# Substitutions in a minibinder against PaaI

A tryptophan sits in a helix of the binding site on phenylacetate-CoA oxygenase subunit PaaI from Gemmatimonadota, among charged side chains and near a leucine-bearing loop. A helical minibinder of 93 residues was modelled against this surface. All structures and outcomes here came from computation, and no affinity was measured.

Target sequence: MHTFPRGDPVSPGRPEAWKSVAEVPEVLREPLGRLLLSLADNKRLLGMRYSEWILGAPTLEAGIACSAMAQDEWGHGRILYAMLKDFGYEPGKLEHERESGEYLNSELLDSPPGDWPTMLTLNALLDTALTIQCEALTESRFSPLHYKVRKLLDEERFHFDHARGWTTRLAGADGGRQALAEVFSAATESCLRWFGSASGEIGAALTAEGIVDGDPDTLRARWLARVGPMLDQVGLTVSDRAGALDWTEWDDVRRRSGAGGPDSDTLGRVRGDKNRAMLMD

Starting binder: MDFFKEFESFDSEFNKKIYRLLLALYFFLKKKNGKDEDIEELLKMMKKLRKSDSKKVKKEFKKFLKKIVKENDFGDDEYDFIVQILDELDENS

Here is the predicted structure of the unmutated complex.
């Protein structure tokens, strides 16, 4: 009976864990830092999108759930941003001084969701993609991730259950199934790409060296297995092969499709510009 | 407390909106282990909303929001959440 990995050296035949950034081979530090920054940026912005739907949610319970999930995602982001200090980033600069094009967020988070089915798409599909990526870090060769990732994953079960329940509810309502099919279809491609191109050299090194458990195609398969029942409810069947995806606008460094980034209002809010002006009087 | 039954008791969309915001902040402070006094103040505002002039509760809520910002070391995300609540209370209507 075990609850967690011991602090033991790896088993015979398994490479030793790196216990600090200084132990990580130099060539891997920048790609690892980008992975963590991508997760942190996505979680921070996802938290903002959840918080925007507290009043707009169709029921009181859904609004409270959005408030709770926003706080979960913000907490996850803070943990990840804190780890980036060891990679040479300055959290204050990350939080307050970046332009839109410097964010490593999914294009799905650039703008506020305009309706509940679109918000549910972020909850059901994107939040789950981030969760799948985090699960692939629970046994990472970069061992500082183990405890932190397991802690944030404890909260994600509720996020998935909320998404599943609402998918069923909307799929059973007049017009709900079709509305979900439209937004889920568009977002599914983005989420499948988000795990990265199979030919991405830096991402491949993270998998080969044991930092990430599963190459992009493996992670896509895990994601499809998890969200598949929700996609089935709205009549979607999706190929999980990277060769079927359109990579022409993919930016491997930013881990997103398209140039862009958070829209100007979103940028002002995440940087804190409006908050300071609003409460100074 | 049965927040769902209390919420359904309001006739006014305005009062329902204020109640949602009060309740969202209540769970926010509970999760952050907020002061018992602040939690109790929120619960009192929710009860007052049922019994008295909602304009008074709105003013009281705004004062409360400014107070907790001064009492806590909120990060930018939490601060943005507080500002969103304030914006919803101050709607240009």
């Amino acid at each position: 009976m075990h609850t967690f990995p011991r602090g033991d050296p790896v088993s015979p035949g398994r490479p030793e864990a790196w216990k600090s950034v200084a132990e990580v081979p130099e060539v891997l530090r920048e790609p690892l830092g980008r992975l963590l920054l991508s997760l942190a940026d996505n979680k921070r912005l996802l938290g903002m999108r959840y918080s925007e739907w507290i009043l707009g949610a169709p029921t009181l319970e859904a609004g409270i759930a959005c408030s709770a999930m926003a706080q979960d995602e913000w907490g996850h982001g803070r943990i990840l941003y804190a780890m980036l200090k060891d990679f040479g980033y300055e959290p204050g600069k990350l939080e307050h001084e970046r332009e839109s094009g410097e964010y490593l967020n999914s294009e799905l988070l650039d703008s506020p969701p305009g309706d509940w089915p679109t918000m549910l798409t972020l909850n059901a599909l994107l939040d789950t993609a981030l969760t799948i990526q985090c699960e692939a870090l629970t046994e990472s060769r970069f061992s500082p991730l183990h405890y932190k990732v397991r802690k944030l994953l404890d909260e994600e079960r509720f996020h998935f259950d909320h998404a599943r329940g609402w998918t069923t509810r909307l799929a059973g309502a007049d017009g709900g199934r079709q509305a979900l099919a439209e937004v889920f279809s568009a977002a599914t491609e983005s989420c499948l790409r988000w795990f990265g191109s199979a030919s991405g050299e830096i991402g491949a090194a993270l998998t080969a060296e044991g930092i990430v458990d599963g190459d992009p195609d493996t992670l896509r398969a895990r994601w499809l297995a998890r969200v598949g029942p929700m996609l089935d409810q709205v009549g979607l069947t999706v190929s999980d092969r990277a060769g079927a995806l359109d990579w022409t606008e993919w930016d491997d460094v930013r881990r997103r499709s398209g140039a862009g980034g958070p829209d100007s209002d979103t940028l002002g809010r995440v940087r804190g510009d409006k908050n300071r002006a609003m409460l100074m009087d | 407390m049965d927040f769902f039954k209390e919420f359904e008791s309001f006739d006014s969309e305005f009062n329902k909106k204020i109640y949602r915001l009060l309740l969202a902040l209540y769970f926010f402070l509970k999760k952050k282990n907020g002061k018992d006094e602040d939690i109790e103040e929120l619960l009192k505002m929710m009860k007052k909303l049922r019994k008295s002039d909602s304009k008074k509760v709105k003013k009281e809520f705004k004062k409360f929001l400014k107070k907790i910002v001064k009492e806590n070391d909120f990060g930018d995300d939490e601060y943005d959440f507080i500002v969103q609540i304030l914006d919803e209370l101050d709607e240009n209507s």

Each mutant was compared with the parent sequence, meaning the best design up to that point. Substituted residues belong to the binder, and their contact partners belong to the target.

## The polar face around target Asp72

With Lys31 to Arg and Val83 to Asn, the complex was predicted to form more readily. In helix 2, Arg31 kept the lysine's salt bridge to target Asp72 and its contact with Gln71, and also reached Ala68. In helix 5, Val83 had lain against target Asn275, Met278 and Leu279, whereas Asn83 hydrogen-bonded to Asn275. Either the broader guanidinium group or the amide pairing may have helped. Both substitutions entered the parent sequence.

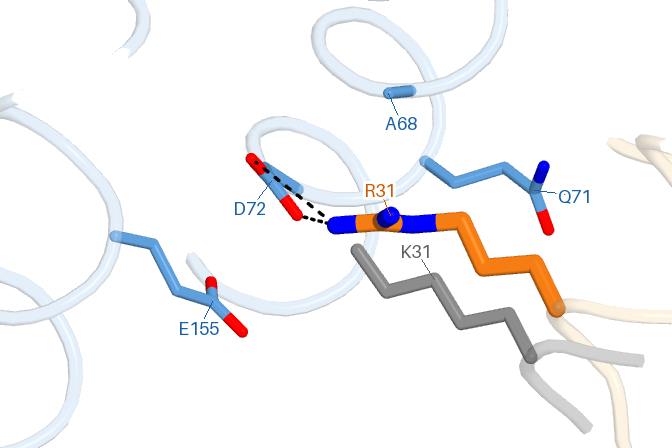
Lys31 to Arg near target Ala68, Gln71, Asp72 and Glu155, with the old side chain gray, the new one orange and target residues blue. In every panel, a dashed line is a polar contact in that particular model; the text follows the consensus of the predictions, so the two can differ.

## Binder helix 5 and the target's C-terminal region

In the mutant carrying Phe28 to Leu, Asp53 to Pro and Asp80 to Thr, predicted recognition of the target was far poorer than in the parent sequence. Leu28, in helix 2, retained target Gln71 but lost the phenylalanine's contact with Trp74. Thr80 gave up the salt bridge to Arg269 and only grazed its neighbours. Loop position 53 had no stable partner in either form. The smaller side chain at 28 and the missing charge at 80 were both plausible causes.

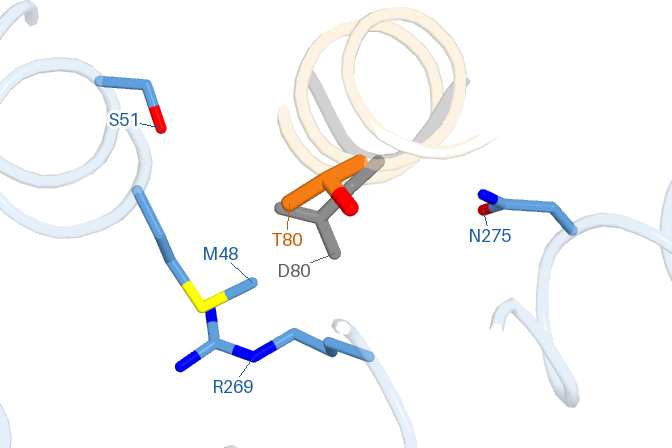
Asp80 to Thr, with target Met48, Ser51, Arg269 and Asn275.

Once Phe28 to Leu, Tyr79 to Leu, Asp80 to Phe and Asn83 to Tyr were introduced, the design became a much weaker binder in the model. Phe80 rested against target Met48, Trp74, Arg269 and Val270, but could form no salt bridge. Tyr83 traded the hydrogen bond to Asn275 for packing. Leu79 hardly reached the tyrosine's partners, Asn275 and Leu279, and Leu28 again lost Trp74. The added nonpolar contact evidently did not offset these losses.

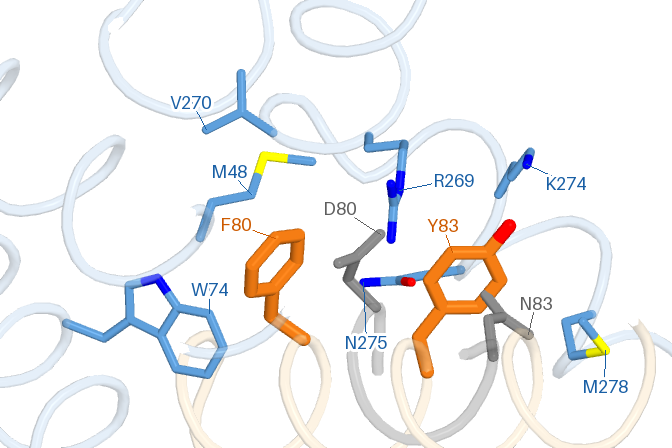
Asp80 to Phe and Asn83 to Tyr, with target residues including Trp74, Arg269, Asn275 and Met278.

Predicted binding of the mutant combining Phe27 to Leu, Tyr79 to Leu and Asp80 to Thr was impaired. Leu27 still met target Ile64, and Leu79 kept Asn275 and Leu279 while adding Met278. Thr80 hydrogen-bonded to Asn275 in place of the ionic pairing with Arg269. Since the leucines preserved their contacts, the missing carboxylate was the likeliest explanation, although it was not tested alone.

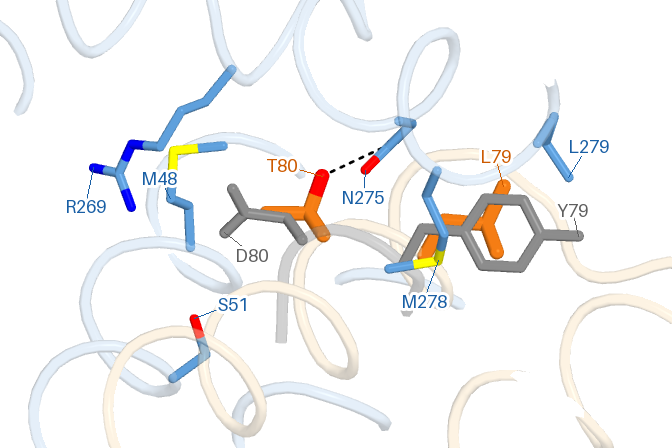
Asp80 to Thr and Tyr79 to Leu, with target residues including Arg269, Asn275, Met278 and Leu279.

After Phe27 to Asp and Asp77 to Ala, the complex was expected to form about as readily as before. Asp27 only brushed target Ile64, against which the phenylalanine had packed. Ala77 stayed on Trp74 but lost the salt bridge to Arg44. Neither lost contact appeared essential in this pose, perhaps because binder Leu23 now covered Ile64. The parent sequence was retained.

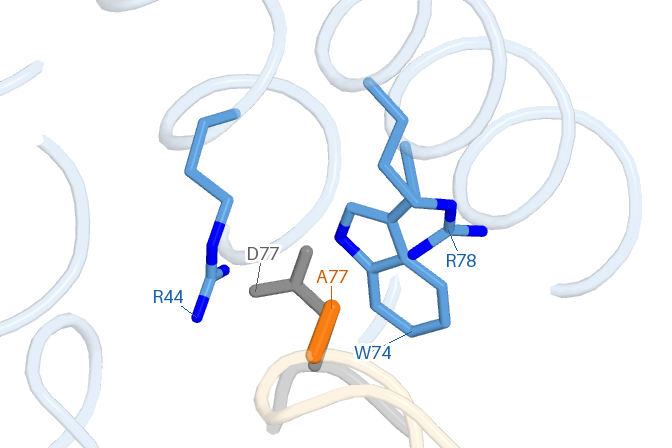
Asp77 to Ala, with target Arg44, Trp74 and Arg78.

With Ile82 to Leu, Asn83 to Asp and Leu86 to Ala, modelled recognition was poorer than in the parent sequence. Asp83, although similar in shape to asparagine, did not keep the hydrogen bond to target Asn275. Ala86 lacked the leucine's reach to Met278, and position 82 remained marginal to the interface. This patch seemed to suit a neutral amide beside a longer hydrophobic side chain.

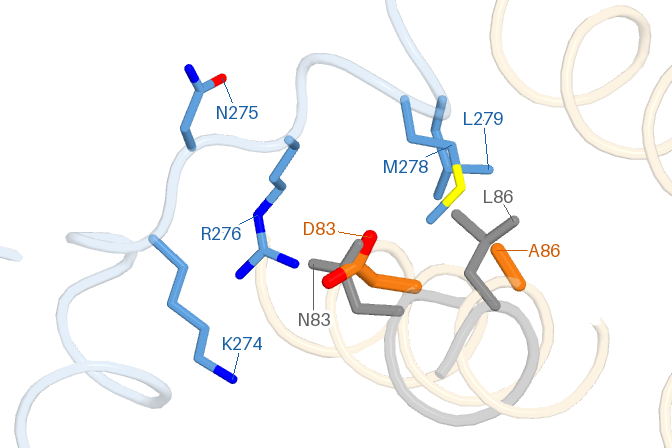
Asn83 to Asp and Leu86 to Ala, with target Lys274, Asn275, Arg276, Met278 and Leu279.

Introducing Glu6 to Val, Asp76 to Ser, Tyr79 to Leu and Asp80 to Gln produced a far weaker predicted binder. Gln80 still touched target Arg269, but without a salt bridge, and Leu79 lost Leu279. Ser76 contacted Glu95 in place of His96, Gly272 and Asn275, while position 6 stayed off the interface. Hydrogen bonds from binder Asn83 and Gln84 also disappeared, suggesting that helix 5 was less well seated.

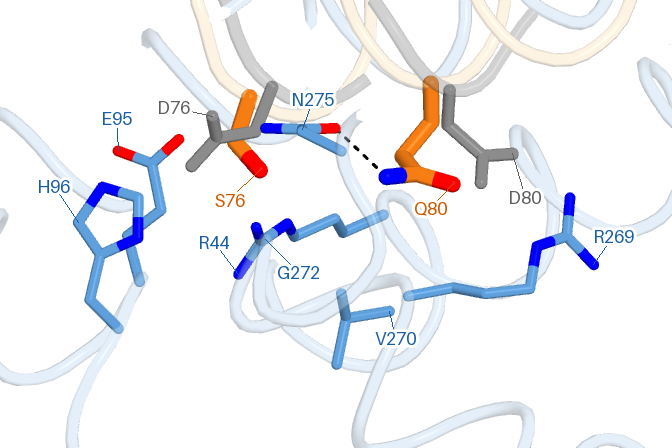
Asp76 to Ser and Asp80 to Gln, with target residues including Glu95, His96, Arg269 and Asn275.

## The groove between target Arg78 and Leu55

For the mutant with Gly75 to Lys, Asp76 to Ser and Asp87 to Asn, computed binding was improved. Loop residue Lys75 lay against target Arg78 despite their like charges, where glycine had made no lasting contact. Ser76 largely left the interface, and Asn87 hydrogen-bonded to Lys274, whereas the aspartate had lacked a partner. The binder also shifted, bringing its Lys17 and Arg20 against target Leu55. The gain may have reflected this new pose more than any single side chain, particularly as Ser76 had also appeared in the preceding mutant. All three substitutions were carried forward.

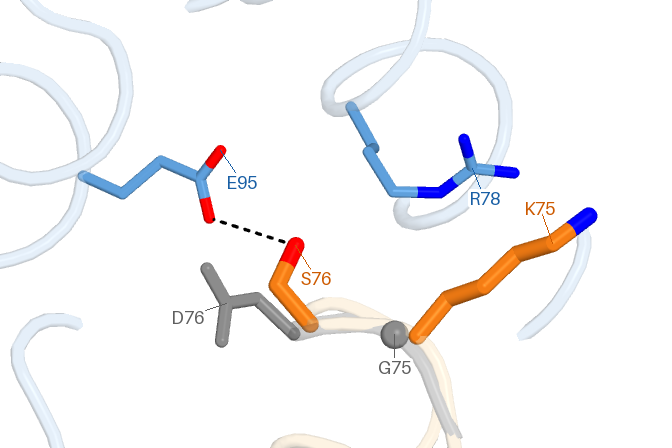
Asp76 to Ser and Gly75 to Lys near target Arg78 and Glu95, with the old binder laid onto the new pose.

When the binder underwent Phe7 to Tyr, Asn33 to Gly, Leu86 to Met and Glu88 to Met, its complex was predicted to form more readily. Met88 gave up a salt bridge to target Arg269 but extended its packing from Leu55 to Ile54, and a flexible nonpolar chain plausibly suited that hydrophobic loop. Met86 kept Met278 and Leu279 while losing Asn275. Tyr7 remained on Leu60, and loop position 33 stayed clear of the target. The contributions could not be separated, and this mutant became the parent sequence.

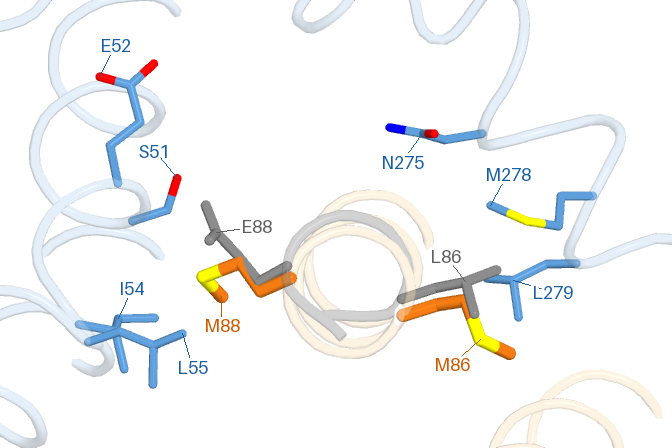
Glu88 to Met and Leu86 to Met, with target residues including Ile54, Leu55, Met278 and Leu279.

With Asp80 to Glu and Glu91 to Arg, predicted recognition roughly equalled that of the parent sequence, which was kept. In the shifted pose Asp80 paired with target Arg44. Glu80 preserved that salt bridge and added contact with Trp74, consistent with charge mattering more than length here. Arg91 replaced a salt bridge to Arg269 with a like-charge approach, so that pairing was either dispensable or compensated for.

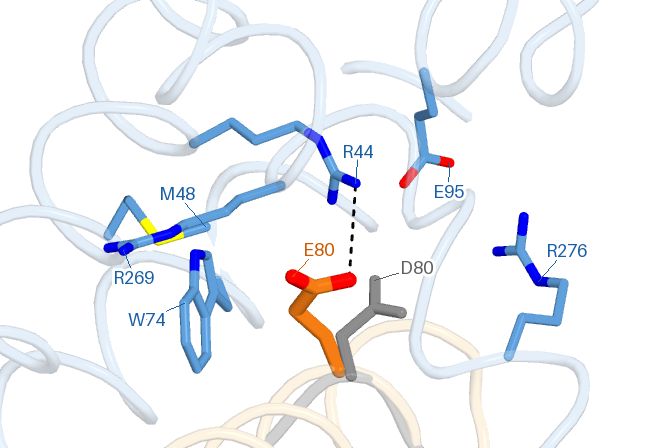
Asp80 to Glu, with target residues including Arg44, Trp74, Glu95 and Arg269.

Once Tyr7 to Gln, Phe81 to Met, Asn87 to Leu and Glu91 to Val were made, the design was expected to bind more weakly. Met81 kept target Ser67, Gln71 and Trp74 and added Ile54, while Gln7 still touched Leu60. Leu87 met Met278 rather than Asn275, and Val91 lost Arg269. Binder Gln84 also lost its hydrogen bond to Ser51 and its contact with Trp74. Removing the aromatic rings may have loosened the fit, but no single cause stood out.

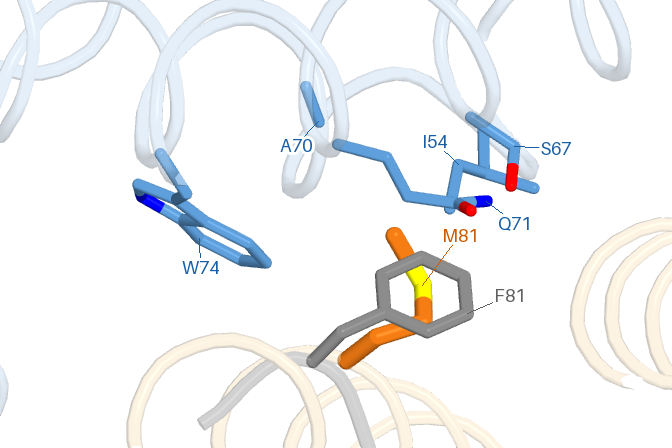
Phe81 to Met, with target Ile54, Ser67, Ala70, Gln71 and Trp74.

## Binder helices 1 and 2 along target Leu60 to Asp72

Modelled binding of the mutant with Phe4 to Leu, Leu21 to Asn and Phe28 to Tyr was severely impaired. Leu4 kept target Leu60 but lost Glu61. Asn21 put a polar amide against Leu55, which binder Lys17 no longer touched. Tyr28 stayed on Gln71 and gained a backbone hydrogen bond there. Poorer cover of the target's hydrophobic loop was a possible cause, though the contacts did not fully explain so large a decline.

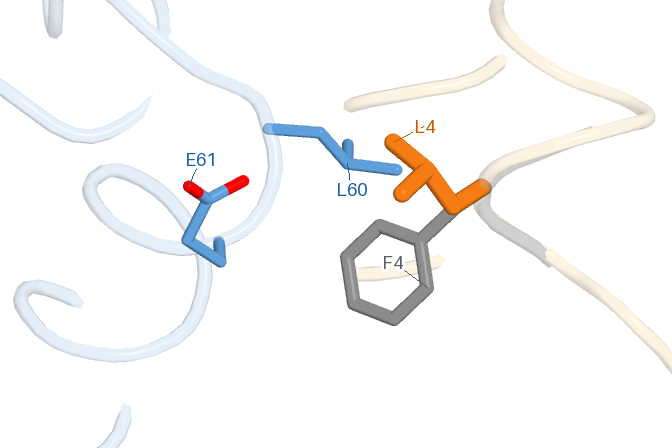
Phe4 to Leu, with target Leu60 and Glu61.

With Ala24 to Val, Phe28 to Leu, Arg31 to Met and Asp80 to Ser, the complex was computed to form far less readily. The neutral Met31 and Ser80 lost the salt bridges to target Asp72 and Arg44, respectively, and Leu28 scarcely reached Gln71. Val24 made firmer contact with Ser67 than alanine had, which apparently could not make up for the lost charge pairing and packing.

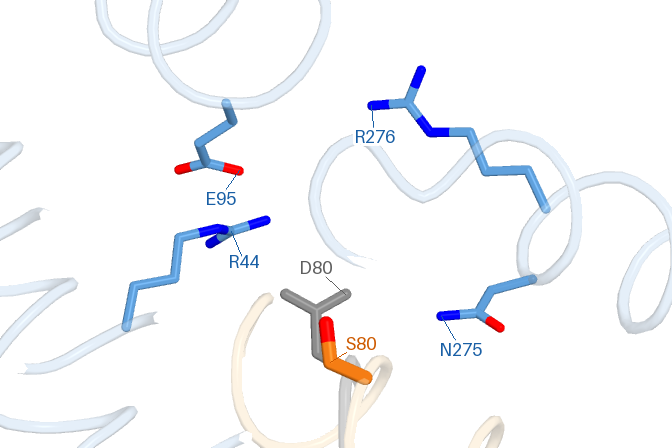
Asp80 to Ser, with target Arg44, Glu95, Asn275 and Arg276.

In the mutant bearing Phe28 to Ser and Glu91 to Tyr, predicted recognition was poorer than in the parent sequence. Ser28 hydrogen-bonded to target Gln71 instead of packing against it, and Tyr91 lost Arg269 without finding another partner. The salt bridge from binder Asp80 to Arg44 also disappeared. Because a charge reversal at 91 had been tolerated alongside Glu80, losing the phenylalanine seemed the likelier cause.

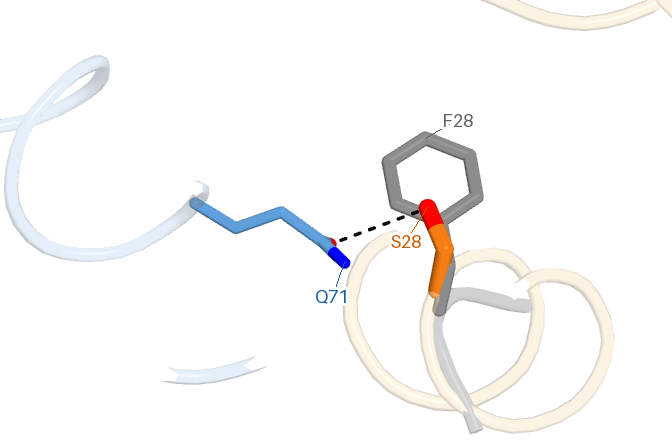
Phe28 to Ser, with target Gln71.

## The complete interface

The best design carried Tyr7, Arg31, Gly33, Lys75, Ser76, Asn83, Met86, Asn87 and Met88. It was predicted to bind far better than the starting design, with a confidently modelled interface.

Final binder: MDFFKEYESFDSEFNKKIYRLLLALYFFLKRKGGKDEDIEELLKMMKKLRKSDSKKVKKEFKKFLKKIVKENDFKSDEYDFINQIMNMLDENS

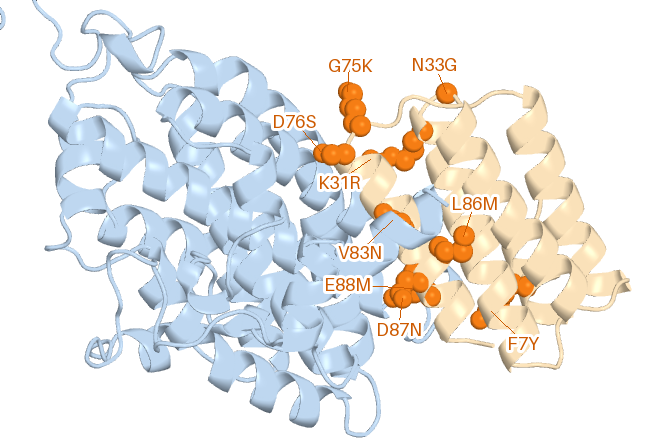
The whole final complex, with the target pale blue, the binder pale orange and side chains that differ from the start as orange spheres.

The predictions favored hydrophobic cover of target Ile54, Leu55 and Leu60, supplied by binder Phe4, Tyr7, Leu21, Leu23 and Met88, with Arg20 hydrogen-bonding to the backbone of the target's loop. They favored binder Phe28 and Phe81 against target Gln71, with Phe81 also on Trp74, and binder Tyr79 and Met86 against target Leu279. The preferred polar residues were an arginine at binder position 31 facing target Asp72, an acid at 80 facing a target arginine, and neutral amides at 83 and 84 beside target Asn275 and Ser51.

Binder positions 27, 77 and 91 appeared more tolerant. The changes to avoid were neutralising position 80 and replacing Phe28 or Tyr79, since every mutant that did so was predicted to bind less well, although each also carried other substitutions.